# Designing a minibinder against an actinomycete GCN5 family acetyltransferase

Target, a GCN5 family acetyltransferase from Actinomycetes: MTWETHPVTPDRFEDFADVVNRTRRANHCWCLSHRLRAAEIDELGGGSREQAMRRLCEREHPPGVVTYRDGEPVGWCNIGSRAEITRLAGSRLIRPVDDLPVWSIVCVVVRSGHRRQGVTAPLIEGAVAFAAAHGAPAVEAHPVDPPGRMDLTMSFVGTRSMFERAGFRVVGTTDAVASGMPRLVMRRDLR

Starting minibinder: NEDERDLAQERLDEELLFLVQFLSRAGKSKEEIKKVVKERLKEKGFEKKEEEFYKEYGLFKPN

Modelled complex:
């Protein structure tokens, strides 16, 4: 069993699409509304959300990473510089904890049928490595802390325990909620 | 008050975006997703905000 995690460059777009929009539905969200405002999406893609996402993948910092298990794409992590994620930069709910120009994990997606098979660990580690390769001083995520097990497919934000296993620690709280629970600020320092 | 209601709407919008993402991955149609979004907005007292939500987040645009 071999794990690989790579940035979603244009040559990997179809692999990314297999994880998030396997049936290639035209009105699919393409995970853009978590990153960009509506006007930015329209400007980038000319009315096509798929084209907008393809254009993001052409940038110096693609919008995330894909994890492969034995060559099959099985997970996607939406990550970027907090400043590039304009939805996050403008959020009243998830405010910066300090002036550090962190990178932020927006969501973690495990391909249907691959849950509870250890995908999230190599996916998060690969996302952190991607940020580190681009000089990020730290990576943040905003998971929930559920009292028991929860289905992460619904939340996409992950759990405190998932990120603690990846070397993140709690550094604050937010006014955001997911699945009815407060979202935390968790940080992995790369300095 | 109005600030509390605005913040509550922002929280709901964020949860709705994740719900839309989930339903999209599950292969639900535009109409099915809109029905669920409408029901959730109604449950939270934001029934009249449906079209504003789609416009704000660039969802389901009629090109």
């Amino acid at each position: 069993m071999t794990w690989e995690t790579h940035p979603v460059t244009p040559d990997r777009f179809e692999d990314f699409a297999d994880v998030v929009n396997r049936t290639r539905r035209a009105n699919h969200c393409w995970c853009l509304s978590h990153r960009l405002r509506a006007a930015e999406i329209d400007e980038l893609g000319g009315g096509s959300r798929e084209q907008a996402m393809r254009r993001l993948c052409e940038r110096e910092h693609p919008p995330g990473v894909v994890t492969y298990r034995d060559g099959e794409p099985v997970g996607w992590c939406n990550i970027g510089s907090r400043a590039e994620i304009t939805r996050l930069a403008g959020s009243r709910l998830i405010r910066p904890v300090d002036d550090l120009p962190v990178w932020s994990i927006v969501c973690v997606v495990v391909r249907s049928g691959h849950r509870r098979q250890g995908v999230t660990a190599p996916l998060i580690e690969g996302a952190v490595a991607f940020a580190a390769a681009h000089g990020a001083p730290a990576v943040e995520a905003h998971p929930v802390d559920p009292p028991g097990r929860m289905d992460l497919t619904m939340s996409f934000v992950g759990t405190r325990s998932m990120f603690e296993r990846a070397g993140f620690r709690v550094v604050g709280t937010t006014d955001a909620v997911a699945s009815g629970m407060p979202r935390l600020v968790m940080r992995r320092d790369l300095r | 008050n109005e600030d509390e209601r605005d913040l509550a709407q922002e929280r709901l919008d964020e949860e709705l975006l994740f719900l839309v993402q989930f339903l999209s991955r599950a292969g639900k149609s535009k109409e099915e997703i809109k029905k669920v979004v409408k029901e959730r907005l109604k449950e939270k007292g934001f029934e009249k905000k449906e079209e504003e939500f789609y416009k704000e987040y660039g969802l389901f645009k009629p090109n």

All structures and binding outcomes here were computed, and none was tested by experiment.

## Mutant 1

By the model, p.Arg11His/p.Gly58Met/p.Leu59Asp was far less likely to bind than the starting design, which remained the working design. Binder Arg11 had lain against target Leu93 and Val177 and hydrogen-bonded to the Asp175 backbone, a reach histidine may lack. The mutant could not be placed reliably, so the cause stayed open.

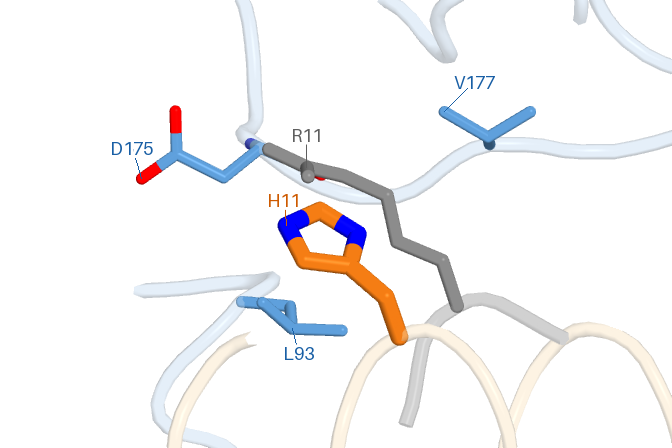
Binder p.Arg11His near target Leu93, Asp175 and Val177, with the old side chain gray, the new one orange and the target blue. Here and below, any dashes link polar atoms that lie close in one sampled model; the text follows the consensus of the predictions, so the two can differ.

## Mutant 2

The predicted chance of binding was essentially unchanged by p.Leu7Ile/p.Ser24Gln, and neither mutation was kept. Position 7 only grazed the target either way. Binder Gln24 added hydrogen bonds to the backbone of target Asn27 and Cys29, but losses elsewhere, including binder Gly27's bond to target Arg25, may have offset them.

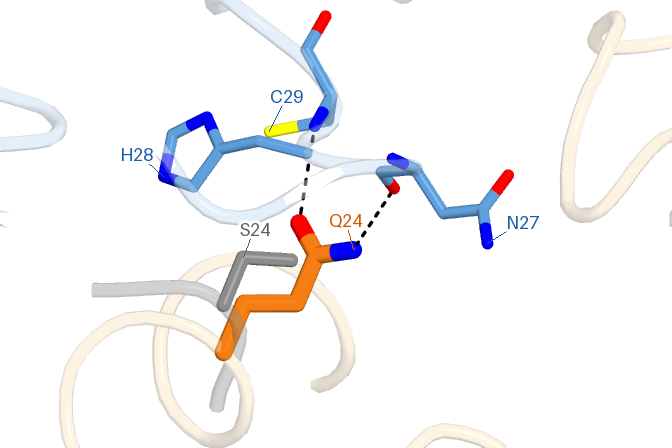
Binder p.Ser24Gln beside target Asn27, His28 and Cys29.

## Mutant 3

With p.Glu14Leu/p.Gln21Lys/p.Glu56Asp, binding became far less likely in the model, and the mutant was dropped. Binder Glu14 and Glu56 had formed salt bridges with target Arg183 and Arg87, respectively, while Gln21 had hydrogen-bonded to target His34. No dependable pose emerged to show which change mattered.

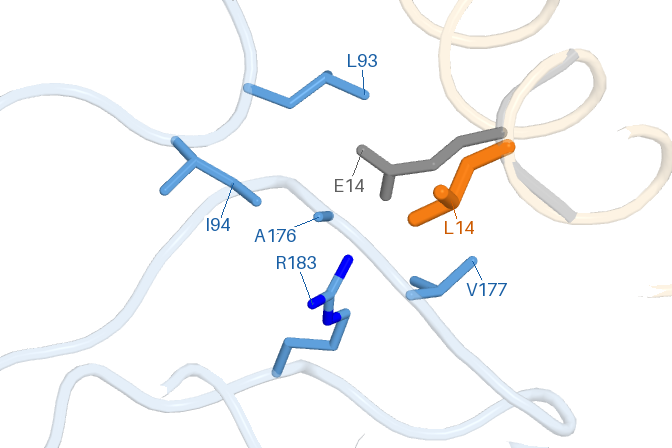
Binder p.Glu14Leu, overlaid on the earlier pose, near target Leu93, Ile94 and Arg183.

## Mutant 4

The model found p.Arg25Phe/p.Tyr57Leu about as likely to bind as the working design, which stayed. Binder Phe25 traded arginine's hydrogen bond to the target Val110 backbone for wider packing that included Val20, His28 and Cys31. Binder Leu57 left target Arg87 but kept its backbone bond to Ser33. Neither original side chain appeared indispensable.

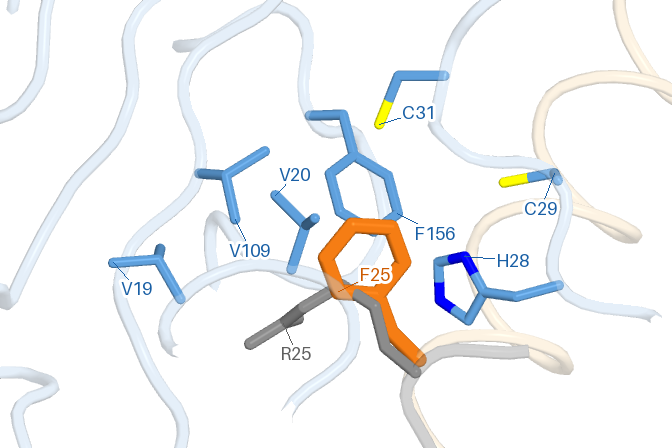
Binder p.Arg25Phe among target Val20, His28, Cys31, Val109 and Phe156.

## Mutant 5

The mutant p.Glu14Trp/p.Arg25Thr/p.Gly58Trp was more likely to bind, by the model, and became the working design. In the binder's first helix, Trp14 gave up the salt bridge to target Arg183 and settled against Arg87 and Ile94, while Thr25 made little contact. Binder loop residue Trp58 kept its backbone bond to target Arg49 and added packing against Ile41, Ser48 and Arg49. Broad rings suit both aliphatic and arginine side chains, which may explain the gain, though no mutation was isolated.

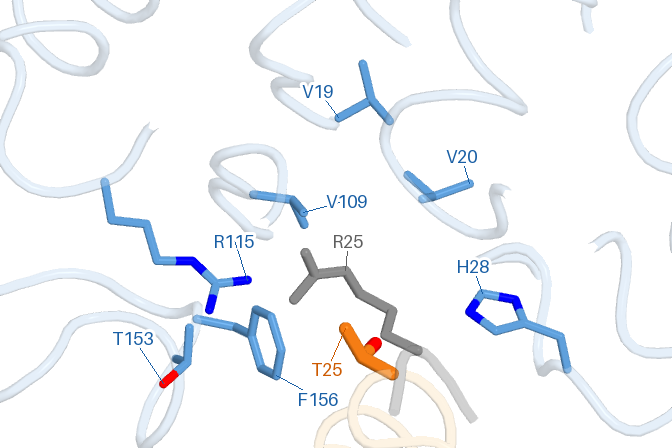
Binder p.Arg25Thr near target Val20, His28 and Phe156.

## Mutant 6

Modelled binding was less likely after p.Glu56Asp/p.Tyr57Trp, so both were discarded. In the binder's third helix, Glu56 had bridged target Arg37 and Arg87 and bonded to the Ala38 backbone; the shorter aspartate held only Arg37. Binder Trp57 lost tyrosine's contacts with target Ser33, Arg49 and Arg87. Either change could have loosened this end.

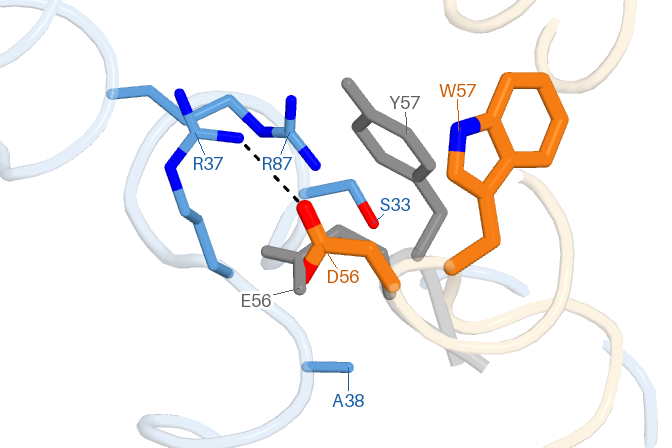
Binder p.Glu56Asp/p.Tyr57Trp with target Ser33, Arg37, Ala38 and Arg87.

## Mutant 7

The pair p.Leu7Ile/p.Arg11Glu was predicted to be much less likely to bind and was set aside. Binder Ile7 drew back from target Arg92 and Leu93. Binder Glu11 still touched target Val177 but lost the Asp175 backbone bond and brought a negative charge toward that acid. Since mutant 2 had tolerated Ile7, albeit in another background, Glu11 was the stronger suspect.

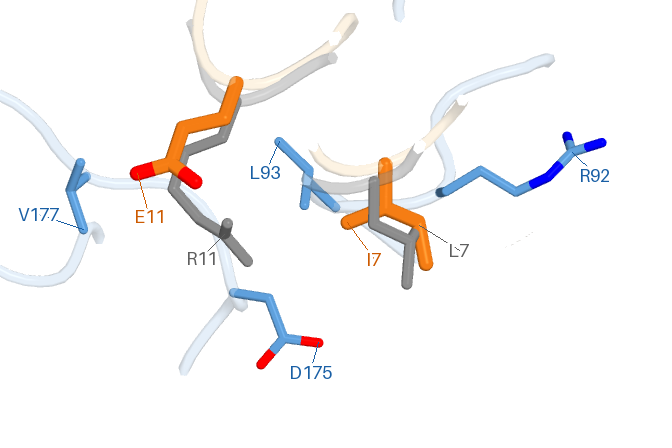
Binder p.Leu7Ile/p.Arg11Glu near target Arg92, Leu93, Asp175 and Val177.

## Mutant 8

In the model, p.Asp3Asn/p.Leu7Met/p.Gln21Asn made binding less likely, and the working design stood. Binder Asn3 lost the salt bridge to target Arg92, though binder Asp6 formed one instead, and Met7 extended to target Asp175. The shorter binder Asn21 still hydrogen-bonded to target His34 but no longer packed against it. These modest shifts did not clearly explain the decline.

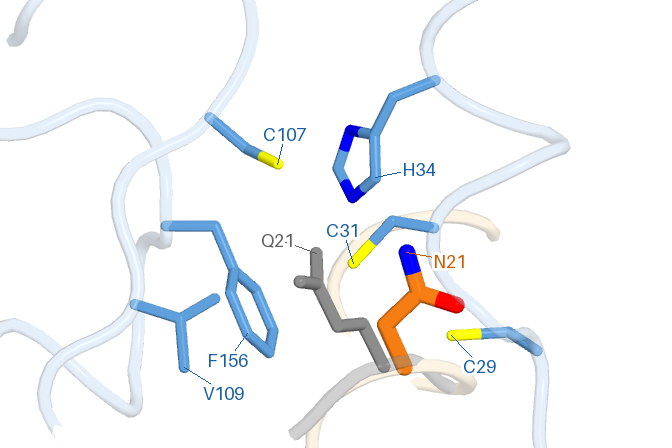
Binder p.Gln21Asn among target Cys29, His34 and Phe156.

## Mutant 9

The computed likelihood of binding fell sharply with p.Leu17Glu/p.Glu56Leu/p.Tyr57Ala, which was not kept. Binder Glu17 hydrogen-bonded to target Ser33 but lost leucine's packing on His34. Binder Leu56, being uncharged, could not pair with target Arg37 or Arg87, and Ala57 had no lasting contact. Neighboring Trp58 also lost its hold on target Ile41, suggesting that the whole segment had loosened.

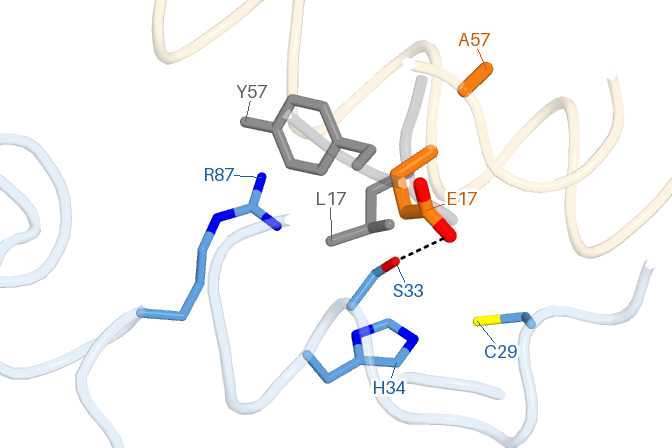
Binder p.Leu17Glu/p.Tyr57Ala near target Ser33, His34 and Arg87.

## Mutant 10

After p.Glu10Arg/p.Phe60Leu, binding was about as likely as before by the model, and the working design was retained. Binder Arg10 lost glutamate's hydrogen bonds to target Ser91 and the Arg92 backbone and put like charges together. Its packing on target Arg92 and Leu93, and a new salt bridge from binder Asp6 to Arg92, may have compensated. Binder Leu60 merely brushed target Arg49.

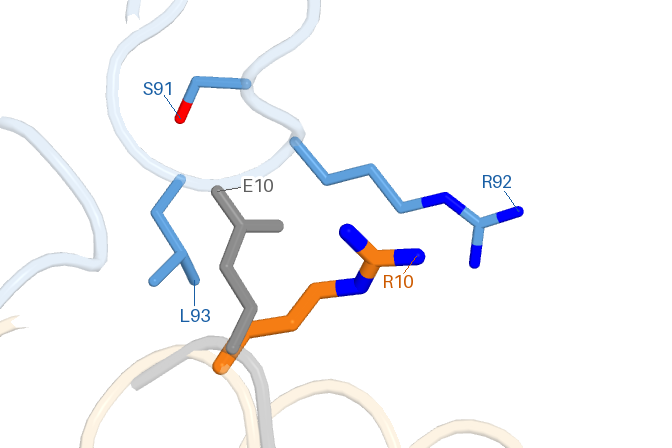
Binder p.Glu10Arg beside target Ser91, Arg92 and Leu93.

## Mutant 11

The model saw no real change in the chance of binding for p.Asp3Arg/p.Phe22Met, and it was not adopted. Binder Arg3 abandoned the salt bridge to target Arg92. Binder Met22 kept target Phe156 but lost the ring's contacts with Thr153 and Met154. The lost interactions appeared dispensable.

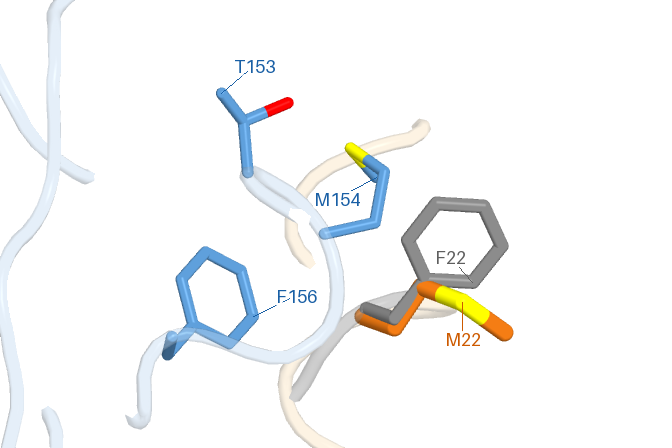
Binder p.Phe22Met near target Thr153, Met154 and Phe156.

## Mutant 12

The mutant p.Asp3Ser/p.Leu7Phe/p.Glu10Arg was less likely to bind in the model and was dropped. Binder Ser3 lost the salt bridge to target Arg92, Phe7 shifted from that arginine toward target Asp175, and Arg10 again placed a positive charge beside it. Unlike in mutant 10, binder Asp6 gained no bridge, so an unbalanced charge may have contributed.

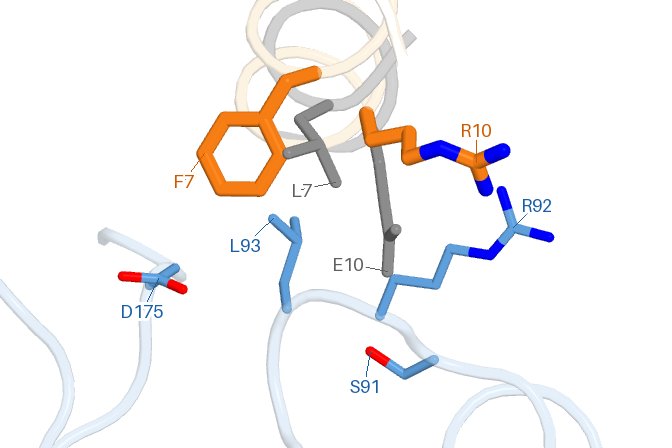
Binder p.Leu7Phe/p.Glu10Arg with target Ser91, Arg92, Leu93 and Asp175.

## Mutant 13

With p.Asp3Arg/p.Phe18Leu, the model judged binding more likely, and this became the working design. Binder Leu18 kept target Phe156 and Val157 and exchanged His34 for Ala178. Binder Arg3 made no stable contact, but Asp6 and Glu10 both paired with target Arg92. Arg3 had brought no gain in mutant 11, so a better fit of leucine in this nonpolar patch was a plausible, unproven explanation.

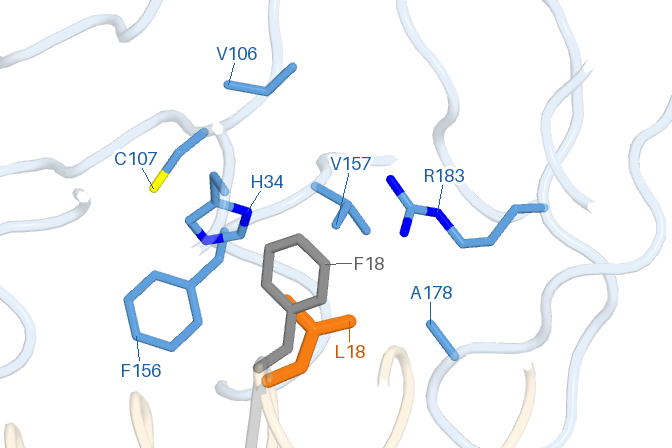
Binder p.Phe18Leu among target His34, Phe156, Val157 and Ala178.

## Mutant 14

Predicted binding became more likely with p.Ser24Gln/p.Phe53Val, the next working design. Binder Ser24 had bonded only to the target Asn27 backbone. The longer glutamine hydrogen-bonded to Asn27 and the Cys29 backbone and nestled against Asn27 and His28. Binder position 53 had no lasting target contact before or after. Because Gln24 had brought no gain in mutant 2, the background or an indirect effect of Val53 may also have mattered.

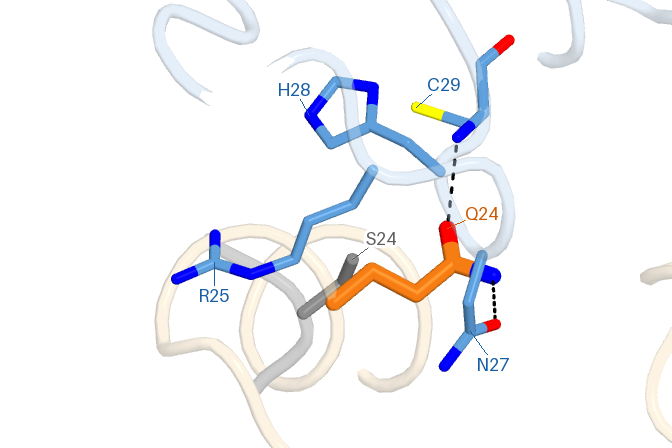
Binder p.Ser24Gln beside target Asn27, His28 and Cys29.

## Mutant 15

By the model, p.Phe22Ala/p.Lys55Tyr was less likely to bind, and it was not carried forward. Binder Ala22 still touched target Leu152 and added Thr153, while Tyr55 gained packing on target Ala38 and a hydrogen bond to Asp42. However, binder Gln24 and Lys28 lost contacts with target Asn27. Removing the ring may have shifted the helix end, though the mutations were not separated.

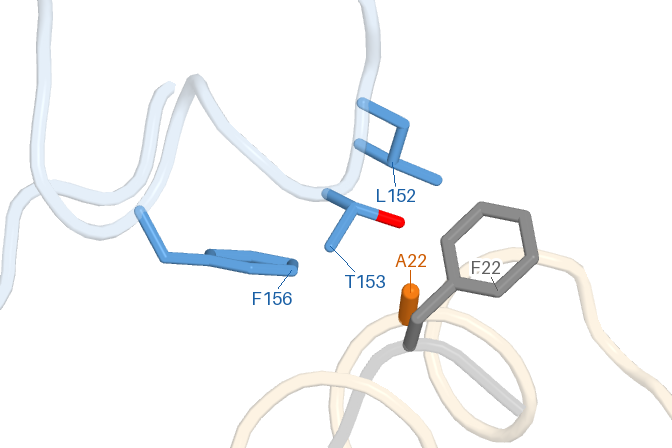
Binder p.Phe22Ala near target Leu152, Thr153 and Phe156.

## Mutant 16

The model made p.Leu18Pro/p.Lys55Tyr/p.Glu56Asp far less likely to bind, leaving the working design in place. Binder Pro18 lost close packing with target Phe156, Val157 and Ala178, and proline probably distorted the helix too. Binder Asp56 lost the salt bridges to target Arg37 and Arg87, while Tyr55 only skimmed the surface.

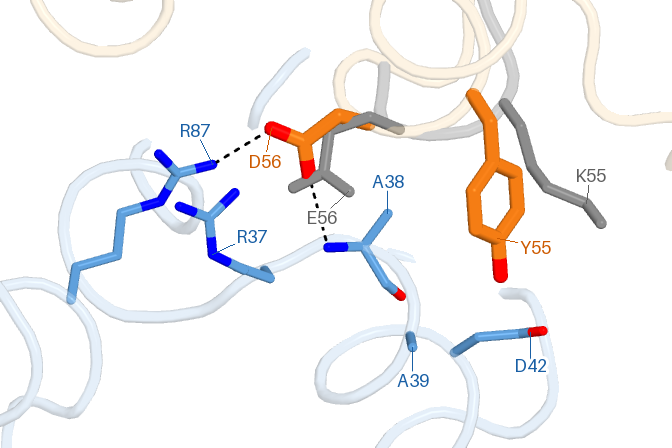
Binder p.Lys55Tyr/p.Glu56Asp near target Arg37, Ala38, Asp42 and Arg87.

## The final design and what the target favors

Mutant 14 was the best overall, with a confidently modelled interface and a far higher predicted likelihood of binding than the start. It carried p.Asp3Arg/p.Glu14Trp/p.Phe18Leu/p.Ser24Gln/p.Arg25Thr/p.Phe53Val/p.Gly58Trp.

Final sequence: NERERDLAQERLDWELLLLVQFLQTAGKSKEEIKKVVKERLKEKGFEKKEEEVYKEYWLFKPN

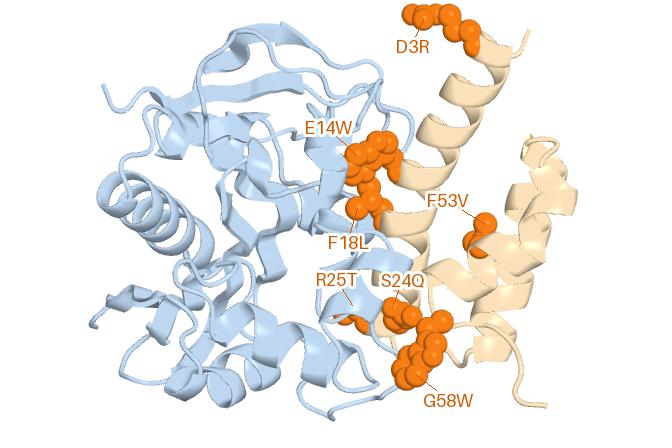
The final complex, with the target pale blue, the binder pale orange and side chains that differ from the start as orange spheres.

The predictions favored a first helix with nonpolar side chains along one face: Leu7 against target Arg92 and Leu93, Trp14 against Arg87, Leu88 and Ile94, Leu17 against Ser33 and His34, and Leu18 against Phe156, Val157 and Ala178. Binder position 22, by target Leu152, seemed to suit a large hydrophobe. Glutamines at binder positions 21 and 24 supplied hydrogen bonds to target His34, Asn27 and Cys29.

The target's arginines favored acidic partners: binder Asp6 and Glu10 near Arg92, Asp13 at Arg37, and especially Glu56, long enough to span Arg37 and Arg87. Binder Tyr57 also bonded to target Arg87, although leucine had been tolerated there.

Every mutant that replaced binder Glu56, Gln21 or Arg11 fared worse in the model, as did those with Pro18, Glu17 or Ala22. Because mutations always came in groups, these are cautions against shortening the long polar side chains, reversing the charge at position 11, and disrupting the helix or its nonpolar face, rather than proven single-residue effects.